The target is the bacterial co-chaperonin GroES.

Target sequence: MKSLTEIQPLFDNVLIKPLNAEQKTTSGIVLPDSAKEKPQQGEVMAVGPGGTDEKGKQISMVLKVGDIVLYKKWGGNEIKVGNEEWIILEQKDIMAKVRK

Starting binder sequence: SKRKRNLLIVNRFKLSQKQKNLREAKGDEQYFIKLLKRIEKKLKKAKSKKKKKKLKAQKLEGKEYLILQLMKIRALRGRIKEYKERIRRVLAS

The predicted pose of the binder on its target:
Amino acid sequence: MKSLTEIQPLFDNVLIKPLNAEQKTTSGIVLPDSAKEKPQQGEVMAVGPGGTDEKGKQISMVLKVGDIVLYKKWGGNEIKVGNEEWIILEQKDIMAKVRK
Amino acid sequence: SKRKRNLLIVNRFKLSQKQKNLREAKGDEQYFIKLLKRIEKKLKKAKSKKKKKKLKAQKLEGKEYLILQLMKIRALRGRIKEYKERIRRVLAS
């Protein structure tokens, strides 16, 4: 039962799977791994329960699993999920949902 | 309380990771500064138009990455300050 839920974000955090492929240089310069450009678009994989932040402010979650989102550059924290690098973000660092 | 403990765990984790990211970004800044110096030396020695054009493209792209590292450093410093203040507030509560 519990093996079906791997990562549950706390508070107003959301777990994002980045969607864009990593880019390579066009001129042939060599990049350190940490300097490679990161995606700013991803899919919501898990959503925290919301709740009261450190200031006592109540935060309600508006994102849902499956939402495709645009998020602030450098807004999140990388986390390994299997062979992939996913991101944990606060909801406030999500700038938009991508709608159809 | 359990809530207070969880707030400290989450924000200390975020702080630690951003401090690591800041150290990496500062290292990358130095990498690109050195790269650009080497490209400039090669440009002074280059004789063919084809070689110069390739080196100029590398210089331009290297400058773009240097600017990105500077922007990243500024953003990371802001996040670190924010997380330190959050931790201070939780400890004082």

Every structure and every effect on binding described here comes from computation, not from experiment.

## Mutant 1

The binder's Gln17 grazes target Asn77 and Glu78, while its Arg89 forms a salt bridge with target Glu54 and lies against Lys55. What does Q17M/R89A do?

It is predicted to weaken binding, so the starting design remains the current lead. The model cannot place this mutant reliably. Alanine cannot form the salt bridge, but either edit could be responsible.

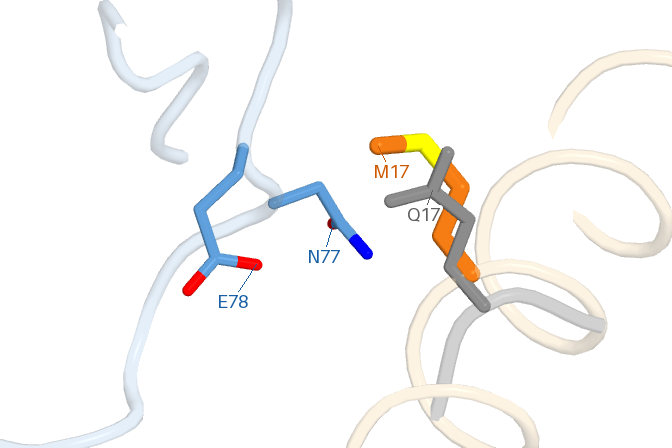
Q17M near Asn77 and Glu78, overlaid on the earlier pose, with the old side chain gray, the new one orange and target residues blue. Dashes in these pictures mark polar contacts in a single prediction; the description keeps to bonds found in a majority of the models.

## Mutant 2

Binder Asp28 sits against target Pro32 and hydrogen-bonds to Ser34 and the Ala35 backbone. How does Q17K/D28I fare, which also replaces the lightly engaged Gln17?

This mutant is less likely to bind, by the model, and its position is uncertain. Isoleucine's side chain cannot hydrogen-bond, a plausible cost, though Lys17 may contribute.

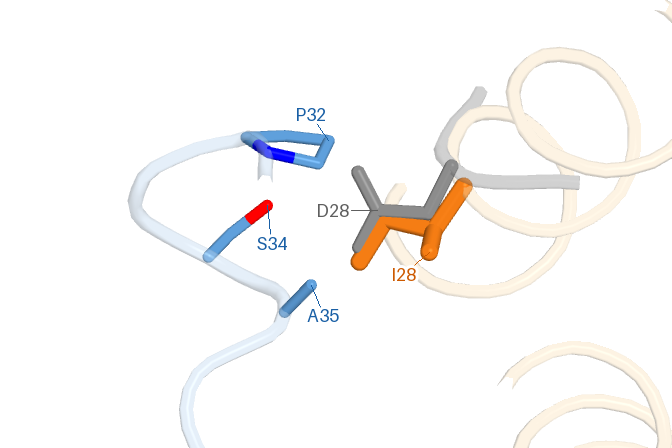
D28I beside target Pro32, Ser34 and Ala35.

## Mutant 3

Binder Lys18 hydrogen-bonds to the backbone of target Trp74 and Gly76. Binder Glu61 lies along the target's Thr25–Ile29 loop, bonding to Thr26 and Ser27. What follows from K18E/E61A?

The pair is predicted to destabilize the complex, and no dependable pose emerges. Glutamate cannot donate to backbone carbonyls as lysine can, and alanine has no polar tip, so both sites may suffer.

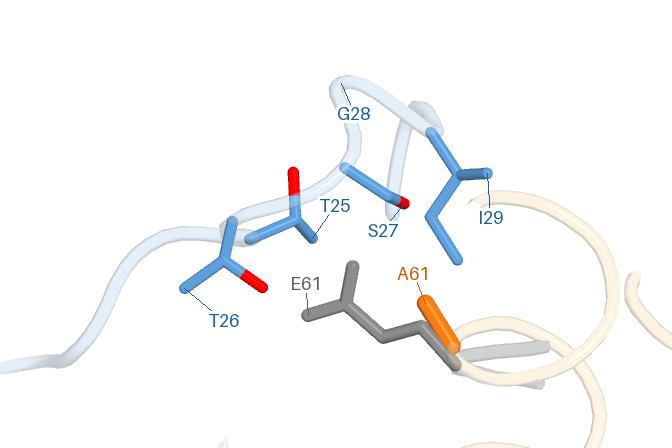
E61A, overlaid on the earlier pose, beside the target loop from Thr25 to Ile29.

## Mutant 4

Binder Leu7 rests on target Phe11 and Glu54, and binder Glu82 pairs with target Lys92. How does L7M/E82Y compare with the current lead?

It is computed to be unfavorable, with no trustworthy placement. Tyrosine gives up the negative charge facing Lys92, and flexible methionine may fit Phe11 less well; their effects cannot be separated.

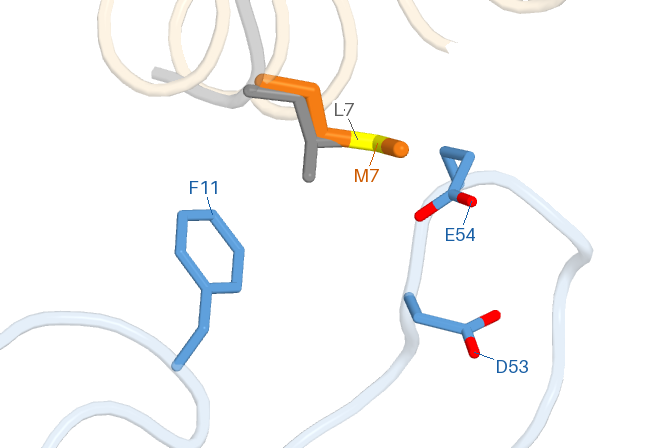
L7M, overlaid on the earlier pose, near target Phe11, Asp53 and Glu54.

## Mutant 5

Binder Arg3 touches target Thr52 and hydrogen-bonds to the Asp53 backbone. Binder Tyr31 covers target Val30 and Pro32, bonding to the Val30 backbone. What does R3N/Y31Q do?

The mutant is predicted to bind more weakly, and its contacts are unresolved. Asparagine may lack arginine's reach, while glutamine offers no ring to lay against proline.

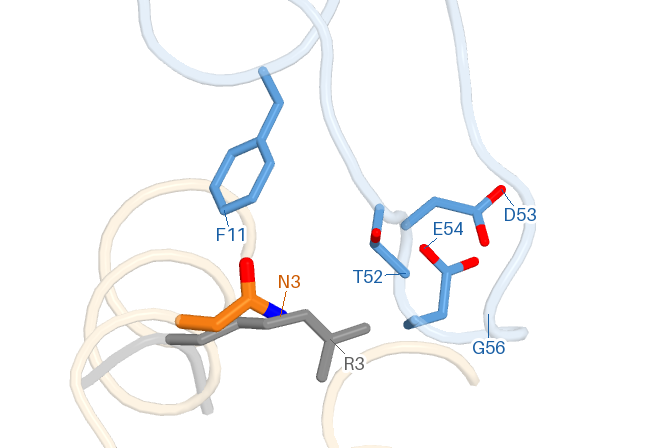
R3N near target Phe11, Thr52, Asp53 and Glu54.

## Mutant 6

Binder Glu24 contacts target Ser34, and binder Tyr65 contacts target Leu31. What is the effect of E24L/Y65F?

Binding is predicted to weaken, and the model settles on no convincing arrangement. Both edits remove polar groups, but neither old residue hydrogen-bonds to the target, so the contacts leave this unexplained.

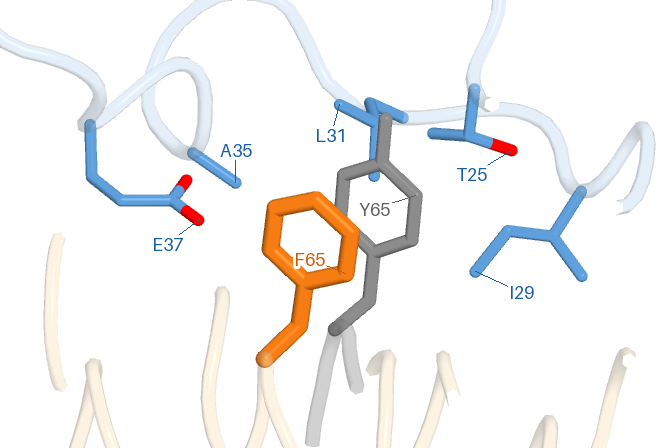
Y65F near target Ile29, Leu31 and Ala35.

## Mutant 7

Binder Lys14 hydrogen-bonds to target Asn13 and forms a salt bridge with Glu90. Binder Lys72 leans on target Trp74 and bonds to the Ser34 backbone. How does K14Y/K72R fare?

It is predicted to strengthen binding and becomes the current lead. Tyr14 loses the salt bridge but keeps the Asn13 bond and rests against Asn13 and Asn77. Arg72 keeps lysine's contacts, and binder Tyr65 now reaches target Ile29. Broader, flatter side chains may cover this surface better, though neither edit can claim the gain alone.

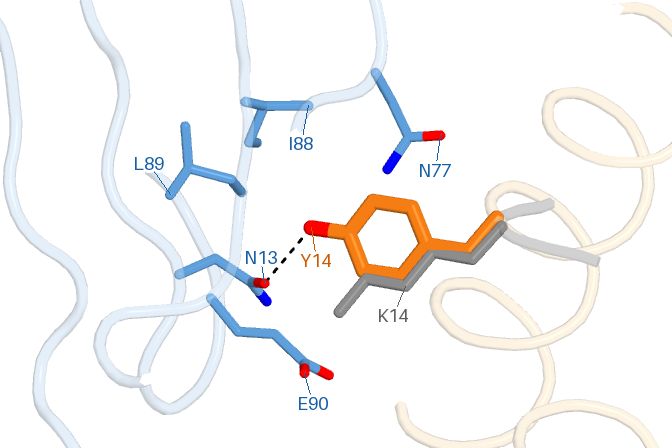
K14Y among target Asn13, Asn77, Ile88 and Glu90.

## Mutant 8

Binder Lys18 bonds to the backbone of target Trp74 and Gly76, and binder Arg72 bridges target Ser34 and Trp74. What happens with K18N/R72K?

The edits are predicted to destabilize the complex and are dropped. Asn18 bonds to target Asn77 instead of the backbone, while Lys72 keeps Trp74 but loses the Ser34 bond. The shorter side chains probably reach these backbone groups less easily.

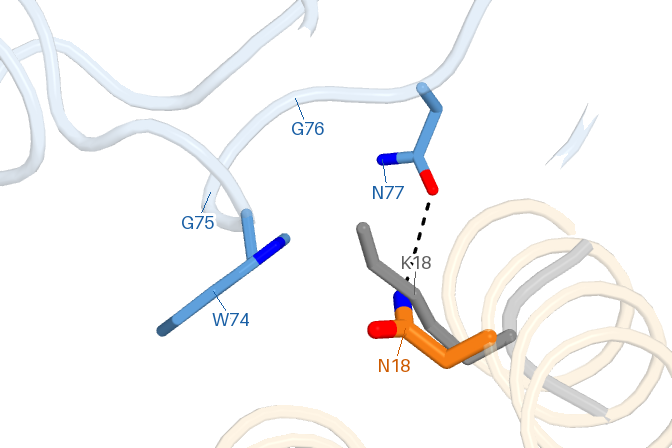
K18N beside target Trp74, Gly75, Gly76 and Asn77.

## Mutant 9

Binder Phe32 nestles against target Leu31, Pro32 and Ala35, while binder Glu61 bonds to target Thr26 and Ser27. What does F32L/E61Y do?

This mutant is far less likely to bind, by the model, and cannot be positioned with confidence. Leucine may underfill the hydrophobic patch, and bulky tyrosine may fit the loop less well than a carboxylate.

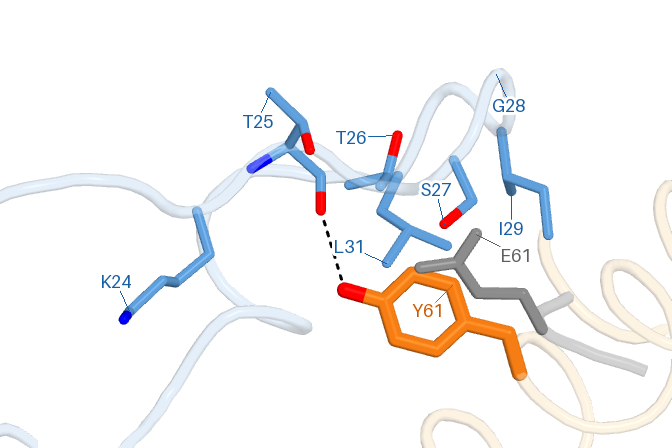
E61Y beside the target loop containing Thr25, Thr26, Ser27 and Ile29.

## Mutant 10

Binder Ala75, in the second helix, only brushes target Trp74. What does A75F do?

It is predicted to stabilize the complex and joins the current lead. Phe75 lies against Trp74, and binder Phe13 gains contact with target Ile88. The ring probably fills space that alanine leaves open and buries more of the tryptophan.

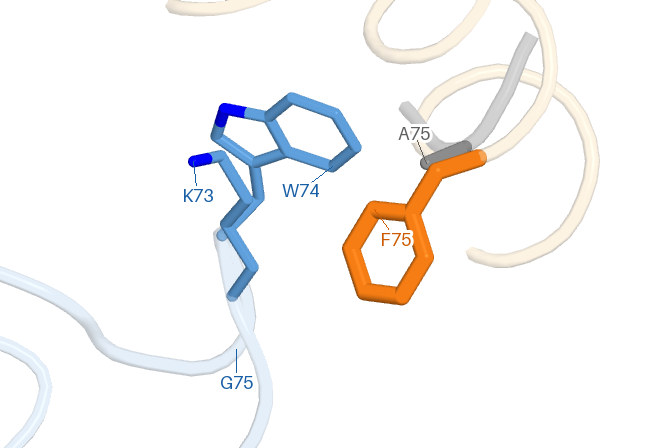
A75F beside target Lys73, Trp74 and Gly75.

## Mutant 11

In the current lead, binder Glu82 makes only glancing contact with target Lys92. How does E82N fare?

It is computed to be strongly unfavorable. Asn82 has no steady partner on the target, and binder Phe13 and Tyr14 lose their contacts with target Ile88 and Glu90, respectively. Attraction to Lys92 may matter even at a distance, but so faint a contact does not explain the size of the loss.

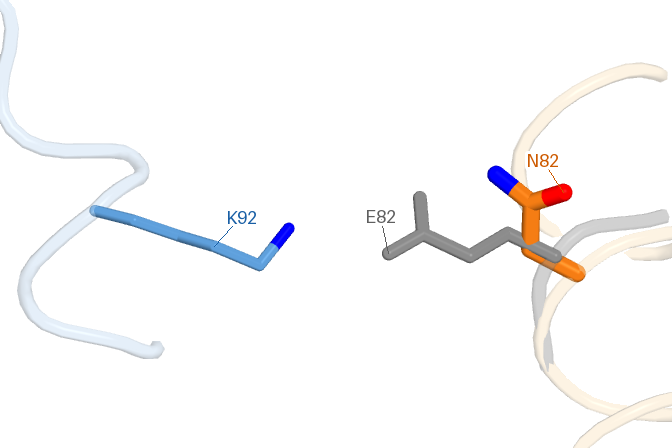
E82N near target Lys92.

## Mutant 12

Binder Leu68 rests against target Trp74. What is the effect of L68Q?

Predicted binding is about the same, and the current lead stays. Gln68 hydrogen-bonds to target Lys73 instead, while binder Arg86 loses its salt bridge with target Glu54. The new bond may roughly offset what is lost.

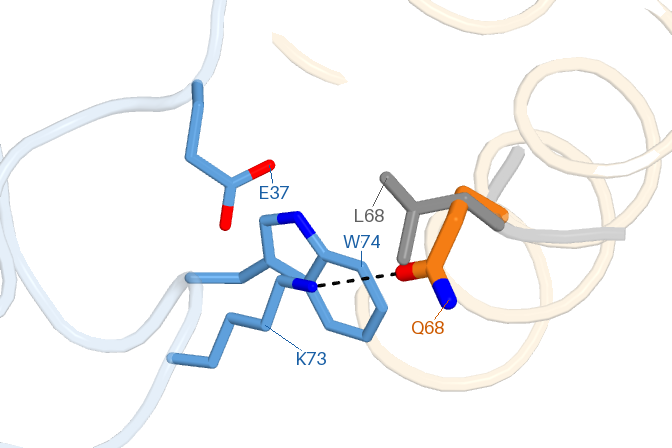
L68Q near target Glu37, Lys73 and Trp74.

## Mutant 13

Binder Lys18 now bonds to target Asn77 as well as the Trp74 and Gly76 backbone. Binder Asp28 bonds to target Ser34 and the Ala35 backbone. What follows from K18E/D28N?

The mutant is predicted to bind much more weakly. Glu18 loses its bonds and merely skims Asn77. Asn28 still bonds to Ser34 but swaps the Ala35 backbone for that of Ser34, and binder Tyr65 loses target Ile29. The charge reversal looks the likelier cause, though it is not tested alone.

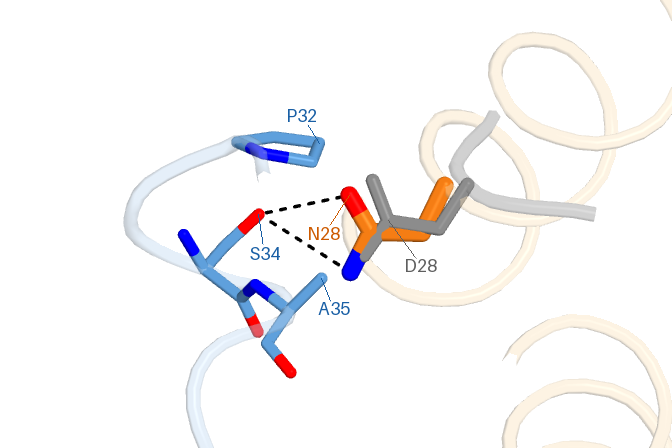
D28N beside target Pro32, Ser34 and Ala35.

## Mutant 14

Binder Glu24 touches target Ser34, next to where binder Asp28 bonds to Ser34 and Ala35. What does E24D/D28A do?

The model rates it less likely to bind. Asp24 still touches Ser34. Ala28 stays against Ser34 and Ala35 but loses the hydrogen bonds and the Pro32 contact, which suggests that closeness alone is insufficient here.

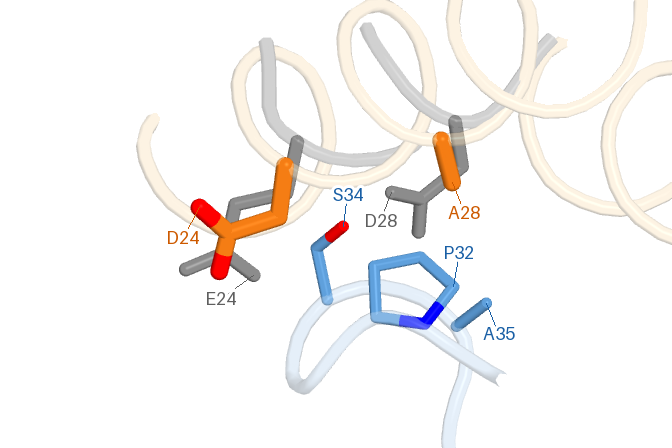
E24D and D28A near target Pro32, Ser34 and Ala35.

## Mutant 15

Binder Gln17 lies against target Asn77, and binder Glu61 spans target Thr25, Thr26, Ser27 and Ile29. How does Q17N/E61D, which shortens both, fare?

It is predicted to bind more tightly and becomes the current lead. Asn17 keeps Asn77 and adds a hydrogen bond to target Glu78. Asp61 gives up Thr25 and Thr26 but retains Ile29 and the bonds to Ser27. Binder Phe13 gains target Asn77, while binder Asp28 rests less on Ala35. Shorter side chains may hold their polar groups more steadily, though either edit could supply the gain.

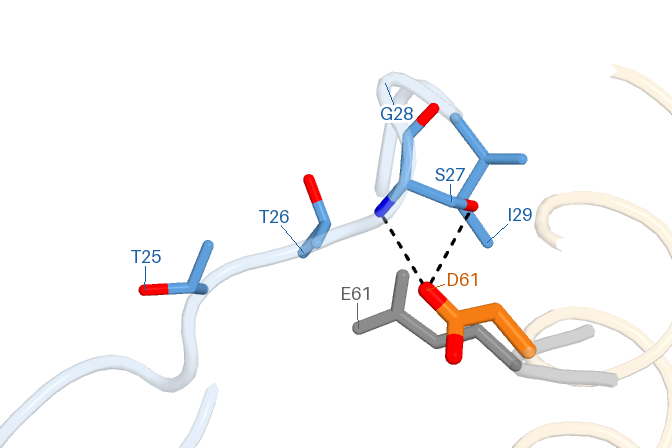
E61D beside target Thr25, Thr26, Ser27 and Ile29.

## Mutant 16

Binder Ile9 has no lasting target contact, and binder Leu68 touches target Trp74. What does I9M/L68Q do?

It is computed to be roughly neutral and is not kept. Met9 just reaches target Leu10, probably too lightly to matter, and Gln68 again trades Trp74 for a bond to Lys73.

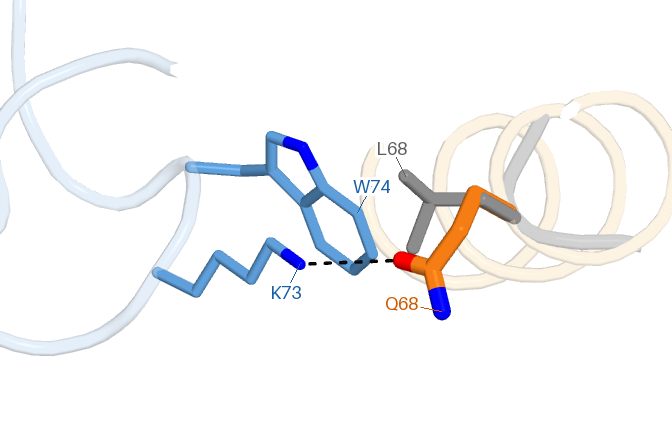
L68Q beside target Lys73 and Trp74.

## Mutant 17

Binder Asn6 sits against target Leu10 and Phe11, and binder Leu68 against target Trp74. What about N6D/L68Q?

Predicted binding hardly changes, so the current lead stands. Asp6 keeps both contacts, and Gln68 bonds to target Lys73. Size may count for more than charge at position 6.

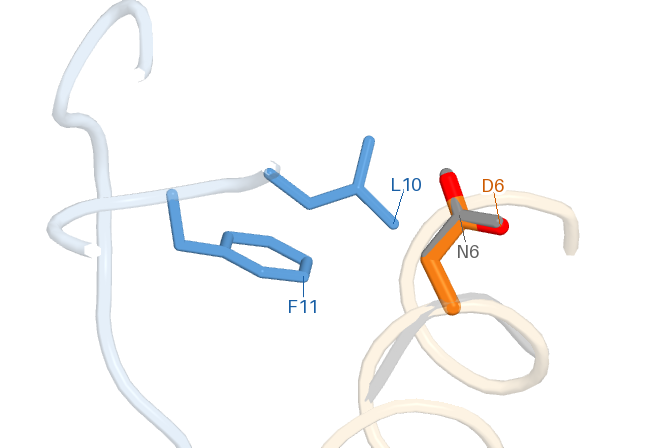
N6D beside target Leu10 and Phe11.

## Mutant 18

Binder Leu68 touches target Trp74, while binder Phe75 now contacts target Lys72, Trp74 and Gly75. How does L68D/F75W fare?

The pair is predicted to weaken binding and is dropped. Asp68 forms a salt bridge with target Lys73, and binder Arg79 gains one with target Glu90. However, Trp75 loses target Lys72, and binder Arg72 loses its bond to the Ser34 backbone. The larger ring may disturb the fit, or a charge at position 68 may suit the neighboring Trp74 poorly.

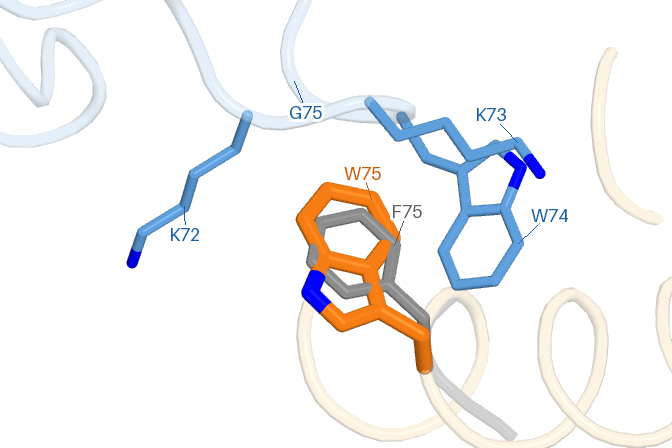
F75W among target Lys72, Lys73, Trp74 and Gly75.

## The final design

The best design overall is mutant 15, carrying K14Y/Q17N/E61D/K72R/A75F. It is predicted to bind far more tightly than the starting design, with a confidently modelled interface.

Final binder sequence: SKRKRNLLIVNRFYLSNKQKNLREAKGDEQYFIKLLKRIEKKLKKAKSKKKKKKLKAQKLDGKEYLILQLMRIRFLRGRIKEYKERIRRVLAS

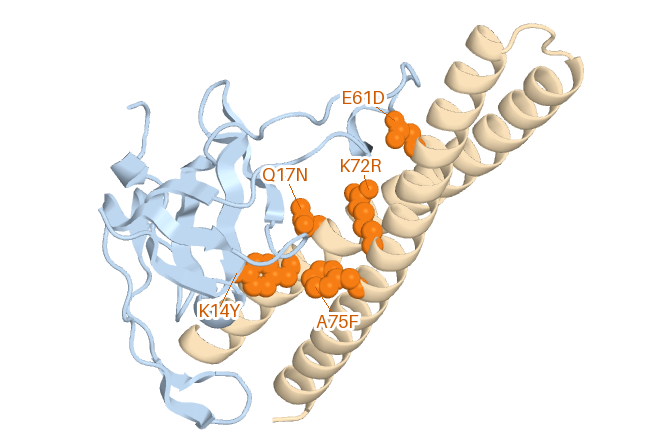
The final complex, with the target pale blue, the binder pale orange and the side chains that differ from the start as orange spheres.

## What this target wants

The predictions favor covering target Trp74 with binder Phe75, the one gain traced to a single edit, supported by Arg72, Met71 and Leu68. Glutamine serves about equally well at position 68. Around target Asn13, Asn77 and Glu78, they favor Tyr14 and Asn17, with Lys18 donating hydrogen bonds to the nearby backbone.

Along the target loop from Ser27 to Ala35, the favored design places short carboxylates at binder positions 61 and 28 to accept hydrogen bonds. Binder Tyr31, Phe32 and Tyr65 cover the hydrophobic stretch from target Ile29 to Pro32.

Elsewhere, binder Leu7 and Val10 rest on target Phe11, and binder Arg3 bonds to the backbone of target Thr52 and Asp53. Binder arginines 79, 86 and 89 pair with the target's acidic Asp93, Glu90 and Glu54. Binder Glu82 is worth keeping despite its scant contact, since asparagine there brings a large predicted loss.

The predictions argue against replacing Lys18 with an acidic or short residue, removing the carboxylate at 28 or 61, shrinking the rings at 31 or 32, and combining Asp68 with Trp75. These warnings all come from paired edits, so the blame at any one position remains an inference.